The target is triosephosphate isomerase from Leptospira borgpetersenii serovar Hardjo-bovis.

Target sequence: MRKTVIAGNWKMNLSEKEALSLAHSIKEKIPAISKGRISMIFPSTLHLAGVAKILQGTEILVGAQNVYPSGLAAFTGETSPEQLKELGVKVVMIGHSERRQFLGETNSFCNEKIHFLLKNDFIVLYCVGETLMERESGKTFEVISSQIREGLKGIHSHSFSNLILAYEPVWAIGTGKVATPAQAQEVHFFIRKEIAGLFLGAKEIAESISILYGGSVKPDNIQTLLKEKDLDGGLVGGASQKIDTYAGLF

Starting minibinder sequence: LKRLTITRKQLAFLIEEARALLRLMKRDRRRKRAAGGKGQTEEEKREQDEDIAFVEGYLAKLEAAYRNGEDPWDVLDDAQQEFLYDFLF

Structure prediction before any mutation:
Amino acid sequence: MRKTVIAGNWKMNLSEKEALSLAHSIKEKIPAISKGRISMIFPSTLHLAGVAKILQGTEILVGAQNVYPSGLAAFTGETSPEQLKELGVKVVMIGHSERRQFLGETNSFCNEKIHFLLKNDFIVLYCVGETLMERESGKTFEVISSQIREGLKGIHSHSFSNLILAYEPVWAIGTGKVATPAQAQEVHFFIRKEIAGLFLGAKEIAESISILYGGSVKPDNIQTLLKEKDLDGGLVGGASQKIDTYAGLF
Amino acid sequence: LKRLTITRKQLAFLIEEARALLRLMKRDRRRKRAAGGKGQTEEEKREQDEDIAFVEGYLAKLEAAYRNGEDPWDVLDDAQQEFLYDFLF
């Protein structure tokens, strides 16, 4: 049975004081209410060490929003998985739409990061999704298929136990009246089907992988979203950045 | 609502995405109306029209903010701010 995952993406949204205060609140409130659901949070890079220290000893996973796929090396400005391990960070988010759209990250570069991370026993949260322009052009499934096939190219079958996916339907952000749980389910099912086709014997692996919904997730809609067969949690932005709304997701 | 800085690059992207969304919504309306409105109540038709109008108003304000160098948070109403917030967060 797939684990339900509630992943909070803090992006570049909080001051240090706010991030540390939120981490303390999460430490105090979330363990008592998580009830077997996995809590992950992804602080901004500069807040990662402080947040990880606060949450040390809890079951709450702290993840990095990005990494460079190398051990310690002469890459000015970058963060290595080796440095993340020193902080107790066990999860890294790869392929977030903002990095693809604004920072030029390709499927090939995502693949390089995923290979390095999985080889080094990290959990990888791999983000996929089409833009509204791509959806308007009828390219949703073509784009997602390439992101999955190119992004996961050459990954050994045993490494998939550390892989989580997130579908980011940028077209679904907003009122919620445009995007329905059924529309999300259609794409989540397609993603699982693409994973099942990656190699011979991938069907069982595909059934075990959690695929998170990365649209607008709030306390008032999360339980309805989770009723869909292939939605296994949320990749949550704004609702993860305040304790009351984040707690409301559990 | 927390008011994050919206860069000009982000505002340009928000505008393009709102345009694409609006085109998709109008295409869906045309398709359903061409089918004689089968499966749509009068309330559902009204809600569809209202949603399109909301996105049209939101887009117009973003476009004006971009042209005028204004902060979108200062020109959007409460519902439009909530819509923008959901995109940014």
């Amino acid at each position: 049975m797939r684990k339900t995952v509630i992943a909070g993406n803090w992006k570049m949204n909080l001051s240090e004081k706010e991030a540390l205060s939120l981490a303390h609140s999460i430490k105090e409130k979330i363990p008592a209410i998580s009830k077997g659901r996995i809590s992950m949070i992804f602080p901004s890079t500069l807040h990662l060490a402080g947040v990880a220290k606060i949450l040390q000893g809890t079951e709450i996973l702290v993840g990095a929003q990005n990494v460079y796929p190398s051990g310690l090396a002469a890459f000015t400005g970058e963060t290595s998985p080796e440095q993340l391990k020193e902080l107790g960070v066990k999860v890294v988010m790869i392929g977030h739409s903002e990095r693809r759209q604004f920072l030029g990250e390709t499927n090939s570069f995502c693949n390089e990061k995923i290979h390095f991370l999985l080889k080094n026993d990290f959990i990888v949260l791999y983000c996929v999704g089409e833009t509204l322009m791509e959806r308007e052009s009828g390219k949703t499934f073509e784009v997602i298929s390439s992101q999955i096939r190119e992004g996961l190219k050459g990954i050994h079958s045993h490494s998939f136990s550390n892989l989580i996916l997130a579908y980011e339907p940028v077209w679904a952000i907003g009122t919620g009246k445009v995007a329905t749980p059924a529309q999300a389910q259609e794409v989540h099912f397609f993603i699982r089907k693409e994973i099942a086709g990656l190699f011979l014997g991938a069907k069982e692996i595909a059934e075990s992988i959690s695929i998170l919904y990365g649209g607008s997730v709030k306390p008032d809609n999360i339980q309805t979203l989770l009723k869909e067969k292939d939605l296994d949690g949320g990749l949550v932005g704004g609702a993860s950045q305040k304790i009351d709304t984040y707690a409301g997701l559990f | 609502l927390k008011r994050l800085t919206i860069t000009r690059k982000q505002l340009a992207f928000l505008i393009e995405e709102a345009r694409a969304l609006l085109r998709l919504m109008k295409r869906d309306r045309r398709r359903k109306r061409a089918a004689g409105g089968k499966g749509q109540t009068e309330e559902e038709k009204r809600e569809q029209d209202e949603d399109i109008a909301f996105v049209e108003g939101y887009l117009a304000k973003l476009e004006a903010a971009y042209r005028n160098g204004e902060d979108p948070w200062d020109v959007l109403d409460d519902a439009q701010q909530e819509f923008l917030y959901d995109f940014l967060f």

The structures and binding effects described here, however plausible, are computed and have not been measured.

## Trial 1: L24Y

With L24Y in the binder, predicted binding drops relative to the starting design, which serves as the reference. L24, in binder helix 1, rests against target E136, whereas the tyrosine variant cannot be placed on the target with confidence. The larger ring may fit poorly against this target helix, but there are no reliable new contacts to confirm that.

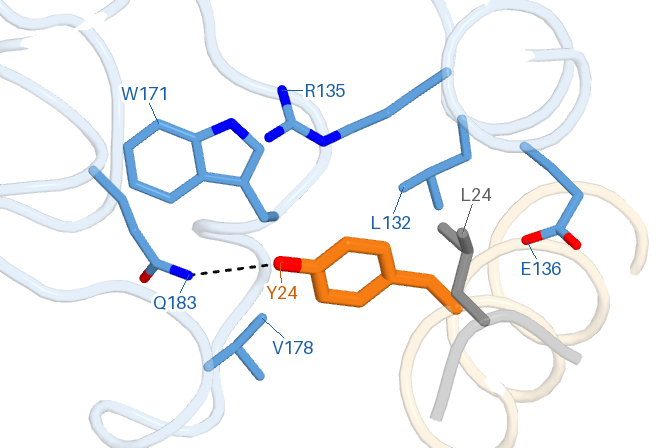
Binder substitution L24Y, with the old side chain in gray, the new one in orange, and target residues including L132, R135 and E136 in blue. Each close-up shows one of several predicted models, with close polar atoms joined by dashes; the description keeps to bonds found in a majority of the models.

## Trial 2: L21W

In the L21W variant, modelled recognition of the target is about the same. L21, in binder helix 1, touches target L132 and V178. Tryptophan keeps L132 and exchanges V178 for G174 and T175 in the same target loop, suggesting that the site accepts a larger hydrophobic group without rewarding it. The reference keeps leucine.

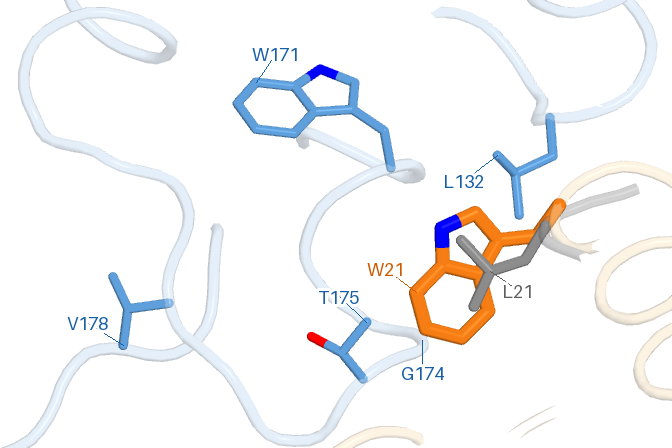
Binder substitution L21W among target L132, W171, G174, T175 and V178.

## Trial 3: E17R and F83N

The computed verdict on E17R with F83N is worsened binding. In the reference, binder E17 lies against target L132 and hydrogen-bonds to its backbone, while F83 in binder helix 3 covers target G174. The variant has no dependable bound arrangement. Arginine cannot accept hydrogen bonds as glutamate does, and asparagine offers little nonpolar surface, so either substitution could be responsible.

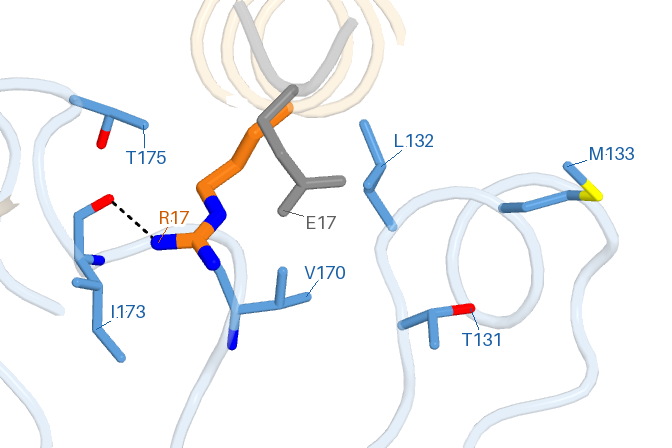
Binder substitution E17R near target T131, L132 and M133.

## Trial 4: K9M and A20K

K9M with A20K probably costs affinity, according to the prediction. Both sit in binder helix 1, where K9 meets target F102 and A20 nestles against target L132 and M133. How the variant would dock is uncertain. A long, charged lysine may crowd the space that alanine fills, although its effect cannot be separated from that of K9M.

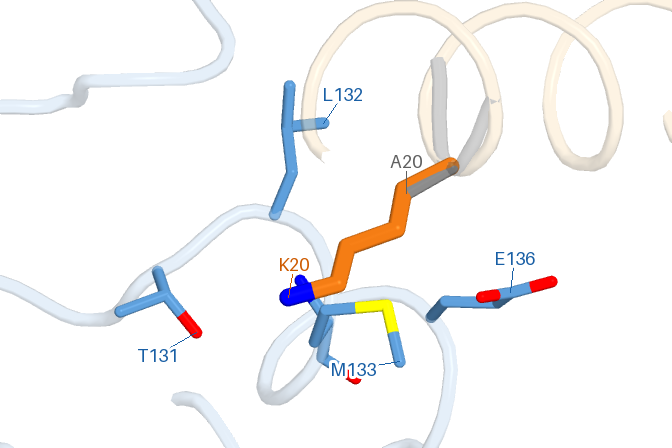
Binder substitution A20K, with the variant laid onto the earlier design's pose, beside target L132, M133 and E136.

## Trial 5: L4F and L21N

Given L4F and L21N, expected binding falls. Binder L4, in the N-terminal loop, contacts target N13, and binder L21 bridges target L132 and V178. No trustworthy complex emerges for the variant. Since tryptophan is tolerated at position 21, a loss of hydrophobic surface is a reasonable explanation, but the bulkier residue at position 4 may also contribute.

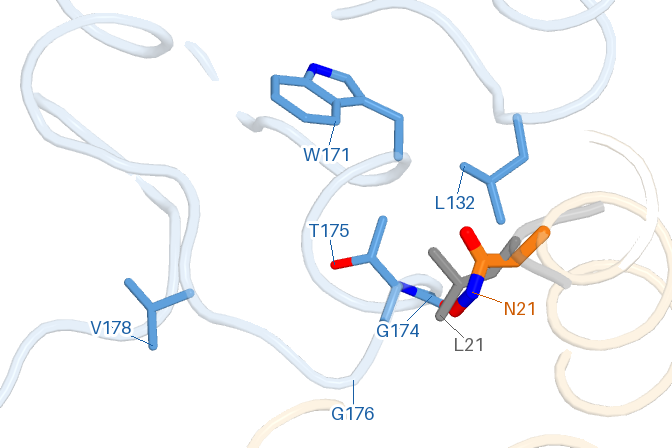
Binder substitution L21N with target L132, W171, T175 and V178 nearby.

## Trial 6: F13L and F54Y

In the variant carrying F13L and F54Y, predicted recognition is poorer. F13 in binder helix 1 lies against target Q101 and F102, and F54 in binder helix 2 against target T175. The variant's position on the target is unresolved. Removing an aromatic partner for target F102 could matter, as could adding a hydroxyl near the target loop.

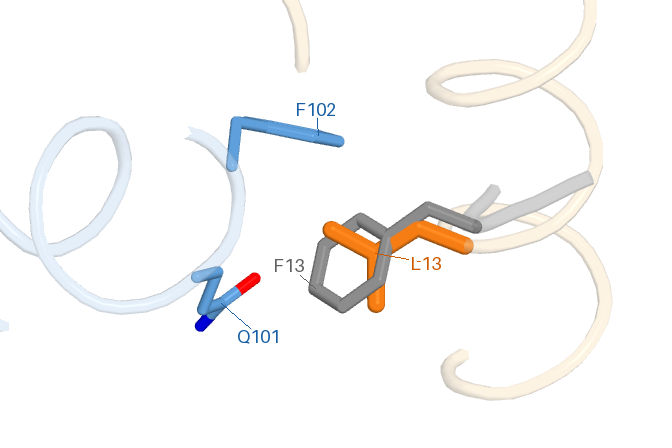
Binder substitution F13L opposite target Q101 and F102.

## Trial 7: L88F

For L88F, the modelled verdict is improved binding. Position 88, at the end of binder helix 3, hydrogen-bonds through its backbone to target K11 with either side chain. The neighbouring binder F89 loses its packing against target N13 and G238, so the contacts do not explain the gain. This variant becomes the reference.

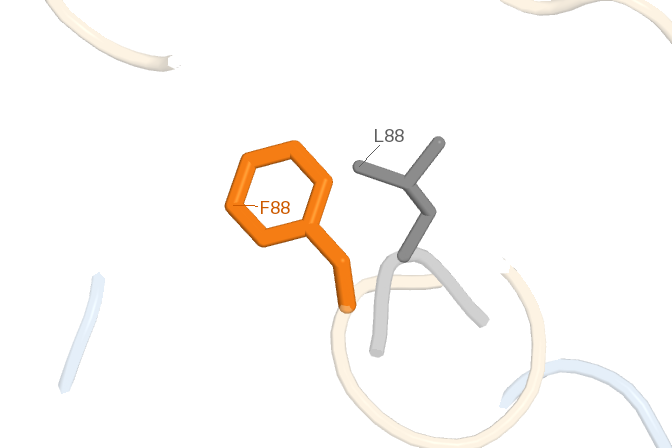
Binder substitution L88F, with no target residue close enough to be drawn.

## Trial 8: A18M and F83M

A18M with F83M reads as a probable gain in computed affinity. Binder A18 has no stable contact, and M18 only grazes target L132. Binder F83 merely brushes target G176 in this reference, whereas M83 settles against target G174.

Elsewhere, binder E17 adds packing with target T131 and a hydrogen bond to the backbone of target M133, and binder L21 reaches target T175. The salt bridge from binder D86 to target K218 is lost. Flexible methionine may follow the glycine-rich loop better than a rigid ring, but neither substitution is tested alone. Both are carried forward.

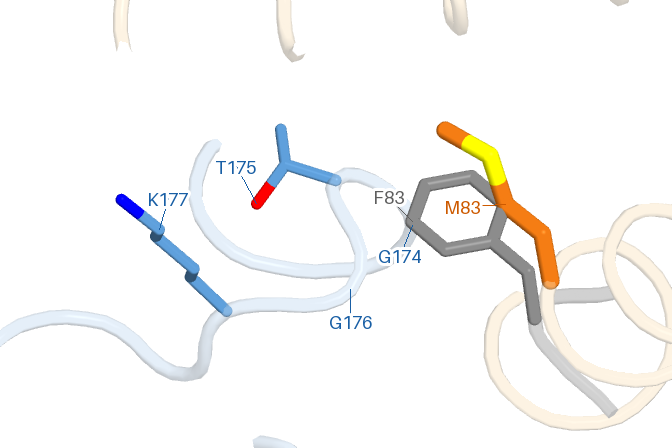
Binder substitution F83M alongside target G174, T175, G176 and K177.

## Trial 9: L21A and F88L

Predicted binding declines with L21A and F88L. Binder A21 retains target L132 but no longer reaches T175, and binder L88 only skims target K11 and N13, without the backbone hydrogen bond. Binder F87 also leaves target I173, although binder M18 and F89 pick up target T175 and N13, respectively. The result fits a need for bulk at position 21, but undoing the favorable L88F could also account for it. The reference is unchanged.

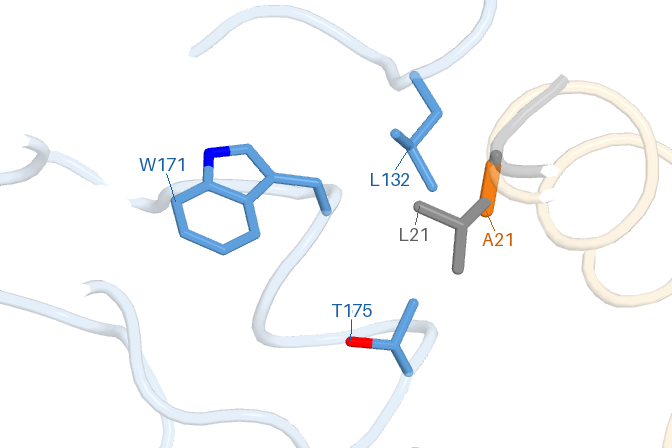
Binder substitution L21A near target L132, W171 and T175.

## Trial 10: L4V and E17D

In the L4V and E17D variant, computed recognition is weaker. Binder V4 makes only slight contact with target N13, where leucine packs. Binder D17 still touches target L132, but lacks glutamate's contact with T131 and its hydrogen bonds to the L132 and M133 backbone.

Binder K9 and Q10 also lose target F102, and binder A20 loses target M133, while binder F89 regains target N13. Aspartate preserves the charge but is one carbon shorter, so insufficient reach is a plausible cause, though L4V may share in the loss.

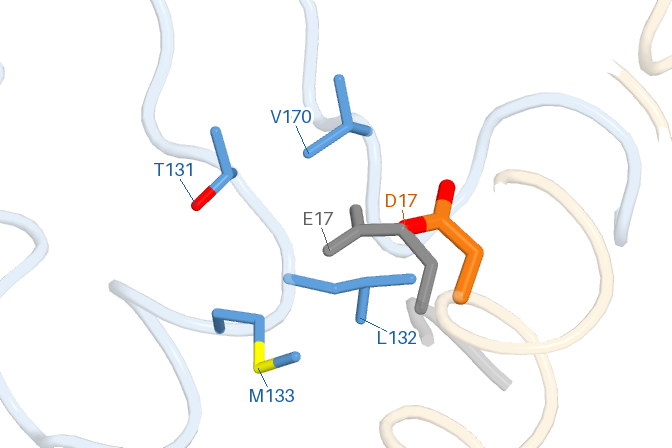
Binder substitution E17D beside target T131, L132, M133 and V170.

## Trial 11: M83Q and F89K

The predicted verdict on M83Q with F89K is greatly worsened binding. Binder Q83 gives up methionine's contact with target G174 and finds no lasting replacement. At the binder's C-terminus, K89 touches target G238 and hydrogen-bonds through its backbone to target K11, but lacks the backbone-to-backbone bond that F89 makes with G238.

Binder L4 and L21 lose target N13 and T175, respectively, binder D51 shifts from target K177 to T175, and binder R27 gains a salt bridge with target E136. Both substitutions put polar groups in place of hydrophobic ones, which may suit these target loops poorly; their separate shares are unknown.

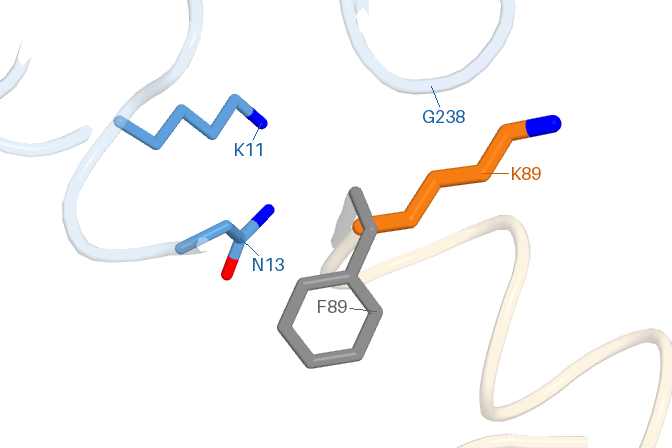
Binder substitution F89K among target K11, N13 and G238.

## Trial 12: L4V and F87W

L4V with F87W probably raises affinity, as modelled. Binder V4 contacts target N13 as leucine does, and W87 in binder helix 3 keeps target I173 while losing V170. Binder K2 gains target L14 and binder F89 gains target N13, but the backbone bond from binder F88 to target K11 disappears.

The broad indole may cover the hydrophobic I173 more effectively, or valine may help seat the N-terminal loop; neither substitution is isolated. Both enter the reference.

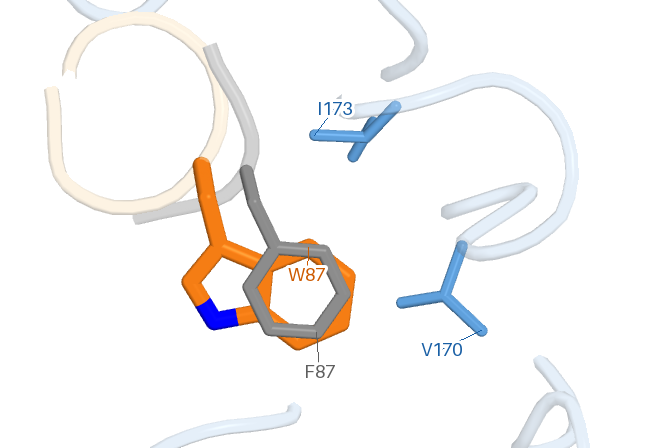
Binder substitution F87W next to target V170 and I173.

## Trial 13: K2T and V4G

With K2T and V4G, expected binding drops sharply. Binder K2 hydrogen-bonds to the backbone of target N13, lies along target L14 and forms a salt bridge with target E18, while binder V4 touches N13. Neither T2 nor G4 holds on to the target, and a new contact between binder W87 and target L132 does not compensate. Threonine lacks lysine's reach and charge, and glycine adds flexibility, so the pair probably releases an anchoring loop.

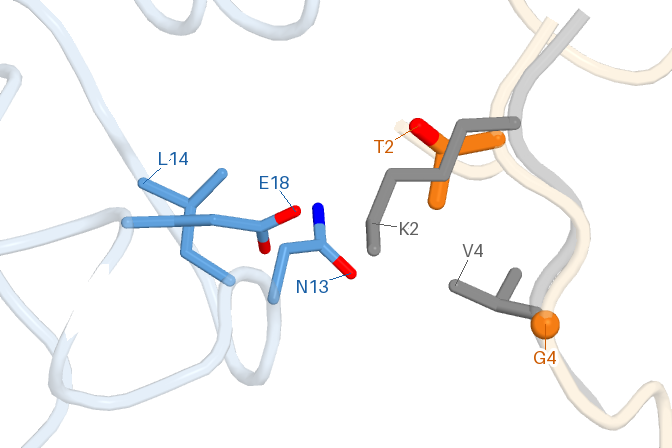
Binder substitutions K2T and V4G near target N13, L14 and E18.

## Trial 14: R23Y

In the R23Y variant, modelled recognition is poorer. R23, in binder helix 1, both touches target E136 and forms a salt bridge with it. Tyrosine preserves only the packing, and binder R27 also loses its hydrogen bond to the E136 backbone. This single substitution suggests that charge pairing here supplies something that contact alone does not.

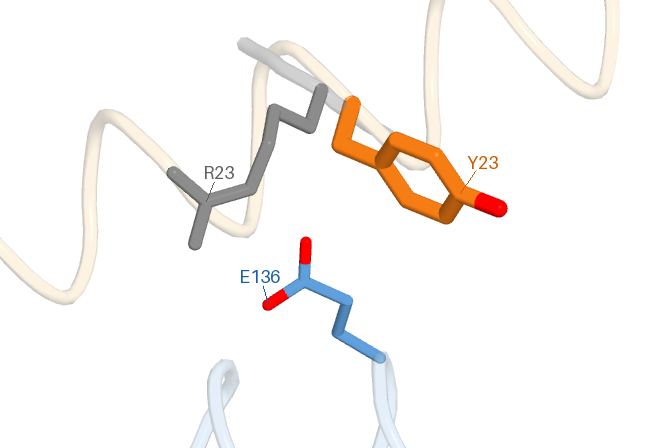
Binder substitution R23Y opposite target E136.

## Trial 15: E47W

For E47W, the computed verdict is essentially steady binding. Position 47, in binder helix 2, makes no persistent target contact as either glutamate or tryptophan. It appears to lie outside the working interface, where added hydrophobic bulk has no partner. The substitution is not retained.

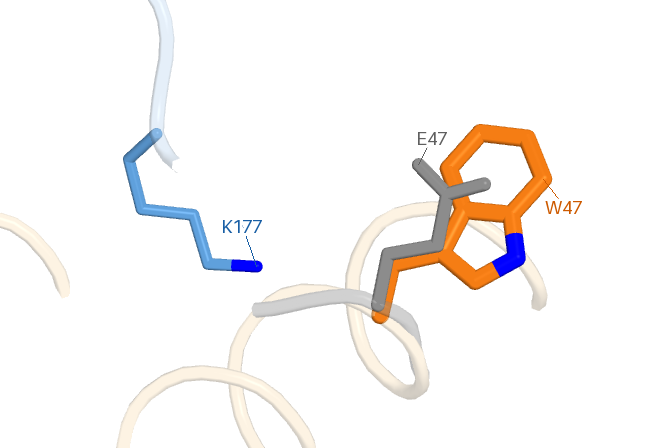
Binder substitution E47W with target K177.

## Trial 16: E17V and R27K

E17V with R27K reads as a large loss of predicted affinity. In the reference, binder E17 lies against target T131 and L132 and hydrogen-bonds to the L132 and M133 backbone, while binder R27 bonds to the backbone of target E136. The variant yields no reliable binding geometry. Valine's side chain cannot form hydrogen bonds, which fits the other losses involving position 17, although the shorter reach of lysine at 27 may add to the effect.

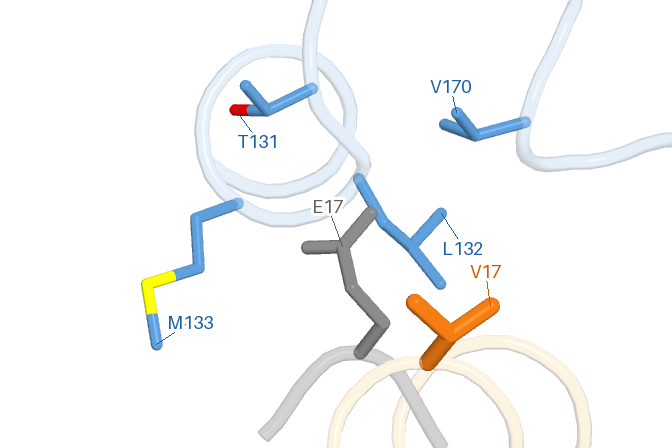
Binder substitution E17V near target T131, L132, M133 and V170.

## What the target wants from a binder

The best design is the trial 12 variant, which carries L4V, A18M, F83M, F87W and L88F. It is predicted to bind far better than the starting design, with a confidently modelled interface.

Final sequence: LKRVTITRKQLAFLIEEMRALLRLMKRDRRRKRAAGGKGQTEEEKREQDEDIAFVEGYLAKLEAAYRNGEDPWDVLDDAQQEMLYDWFF

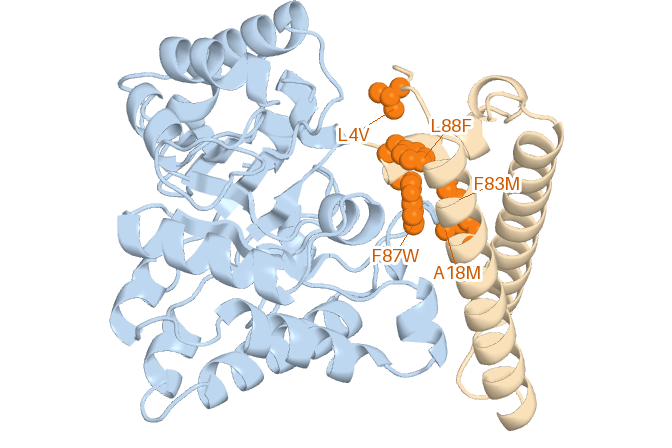
The whole final complex, with the target in pale blue, the binder in pale orange and the side chains that differ from the start as orange spheres.

Along binder helix 1, the predictions favor glutamate at 17, long enough to reach the backbone of target L132 and M133, and arginine at 23 to pair with target E136. Around these, they favor a small residue at 20, a sizeable hydrophobic one at 21 and leucine over tyrosine at 24. The best design also keeps binder F13 against target Q101 and F102, and binder R27 at the backbone of target E136.

Near the binder's C-terminus, the favored side chains are hydrophobic: methionine at 83 against target G174 and T175, tryptophan at 87 against target I173, and phenylalanine at 88 and 89, the last bonding through its backbone to target G238 and Q241. At the N-terminus, the predictions favor lysine at 2 for target E18 and an aliphatic residue at 4 for target N13.

The predictions disfavor replacing binder E17, even with aspartate, removing the positive charge at 2 or 23, enlarging 20 or 24, shrinking 21, and placing polar side chains at 21, 83 or 89. Most of these preferences are inferred from paired substitutions, so those at 23, 24 and 88, each changed alone, have the most direct support.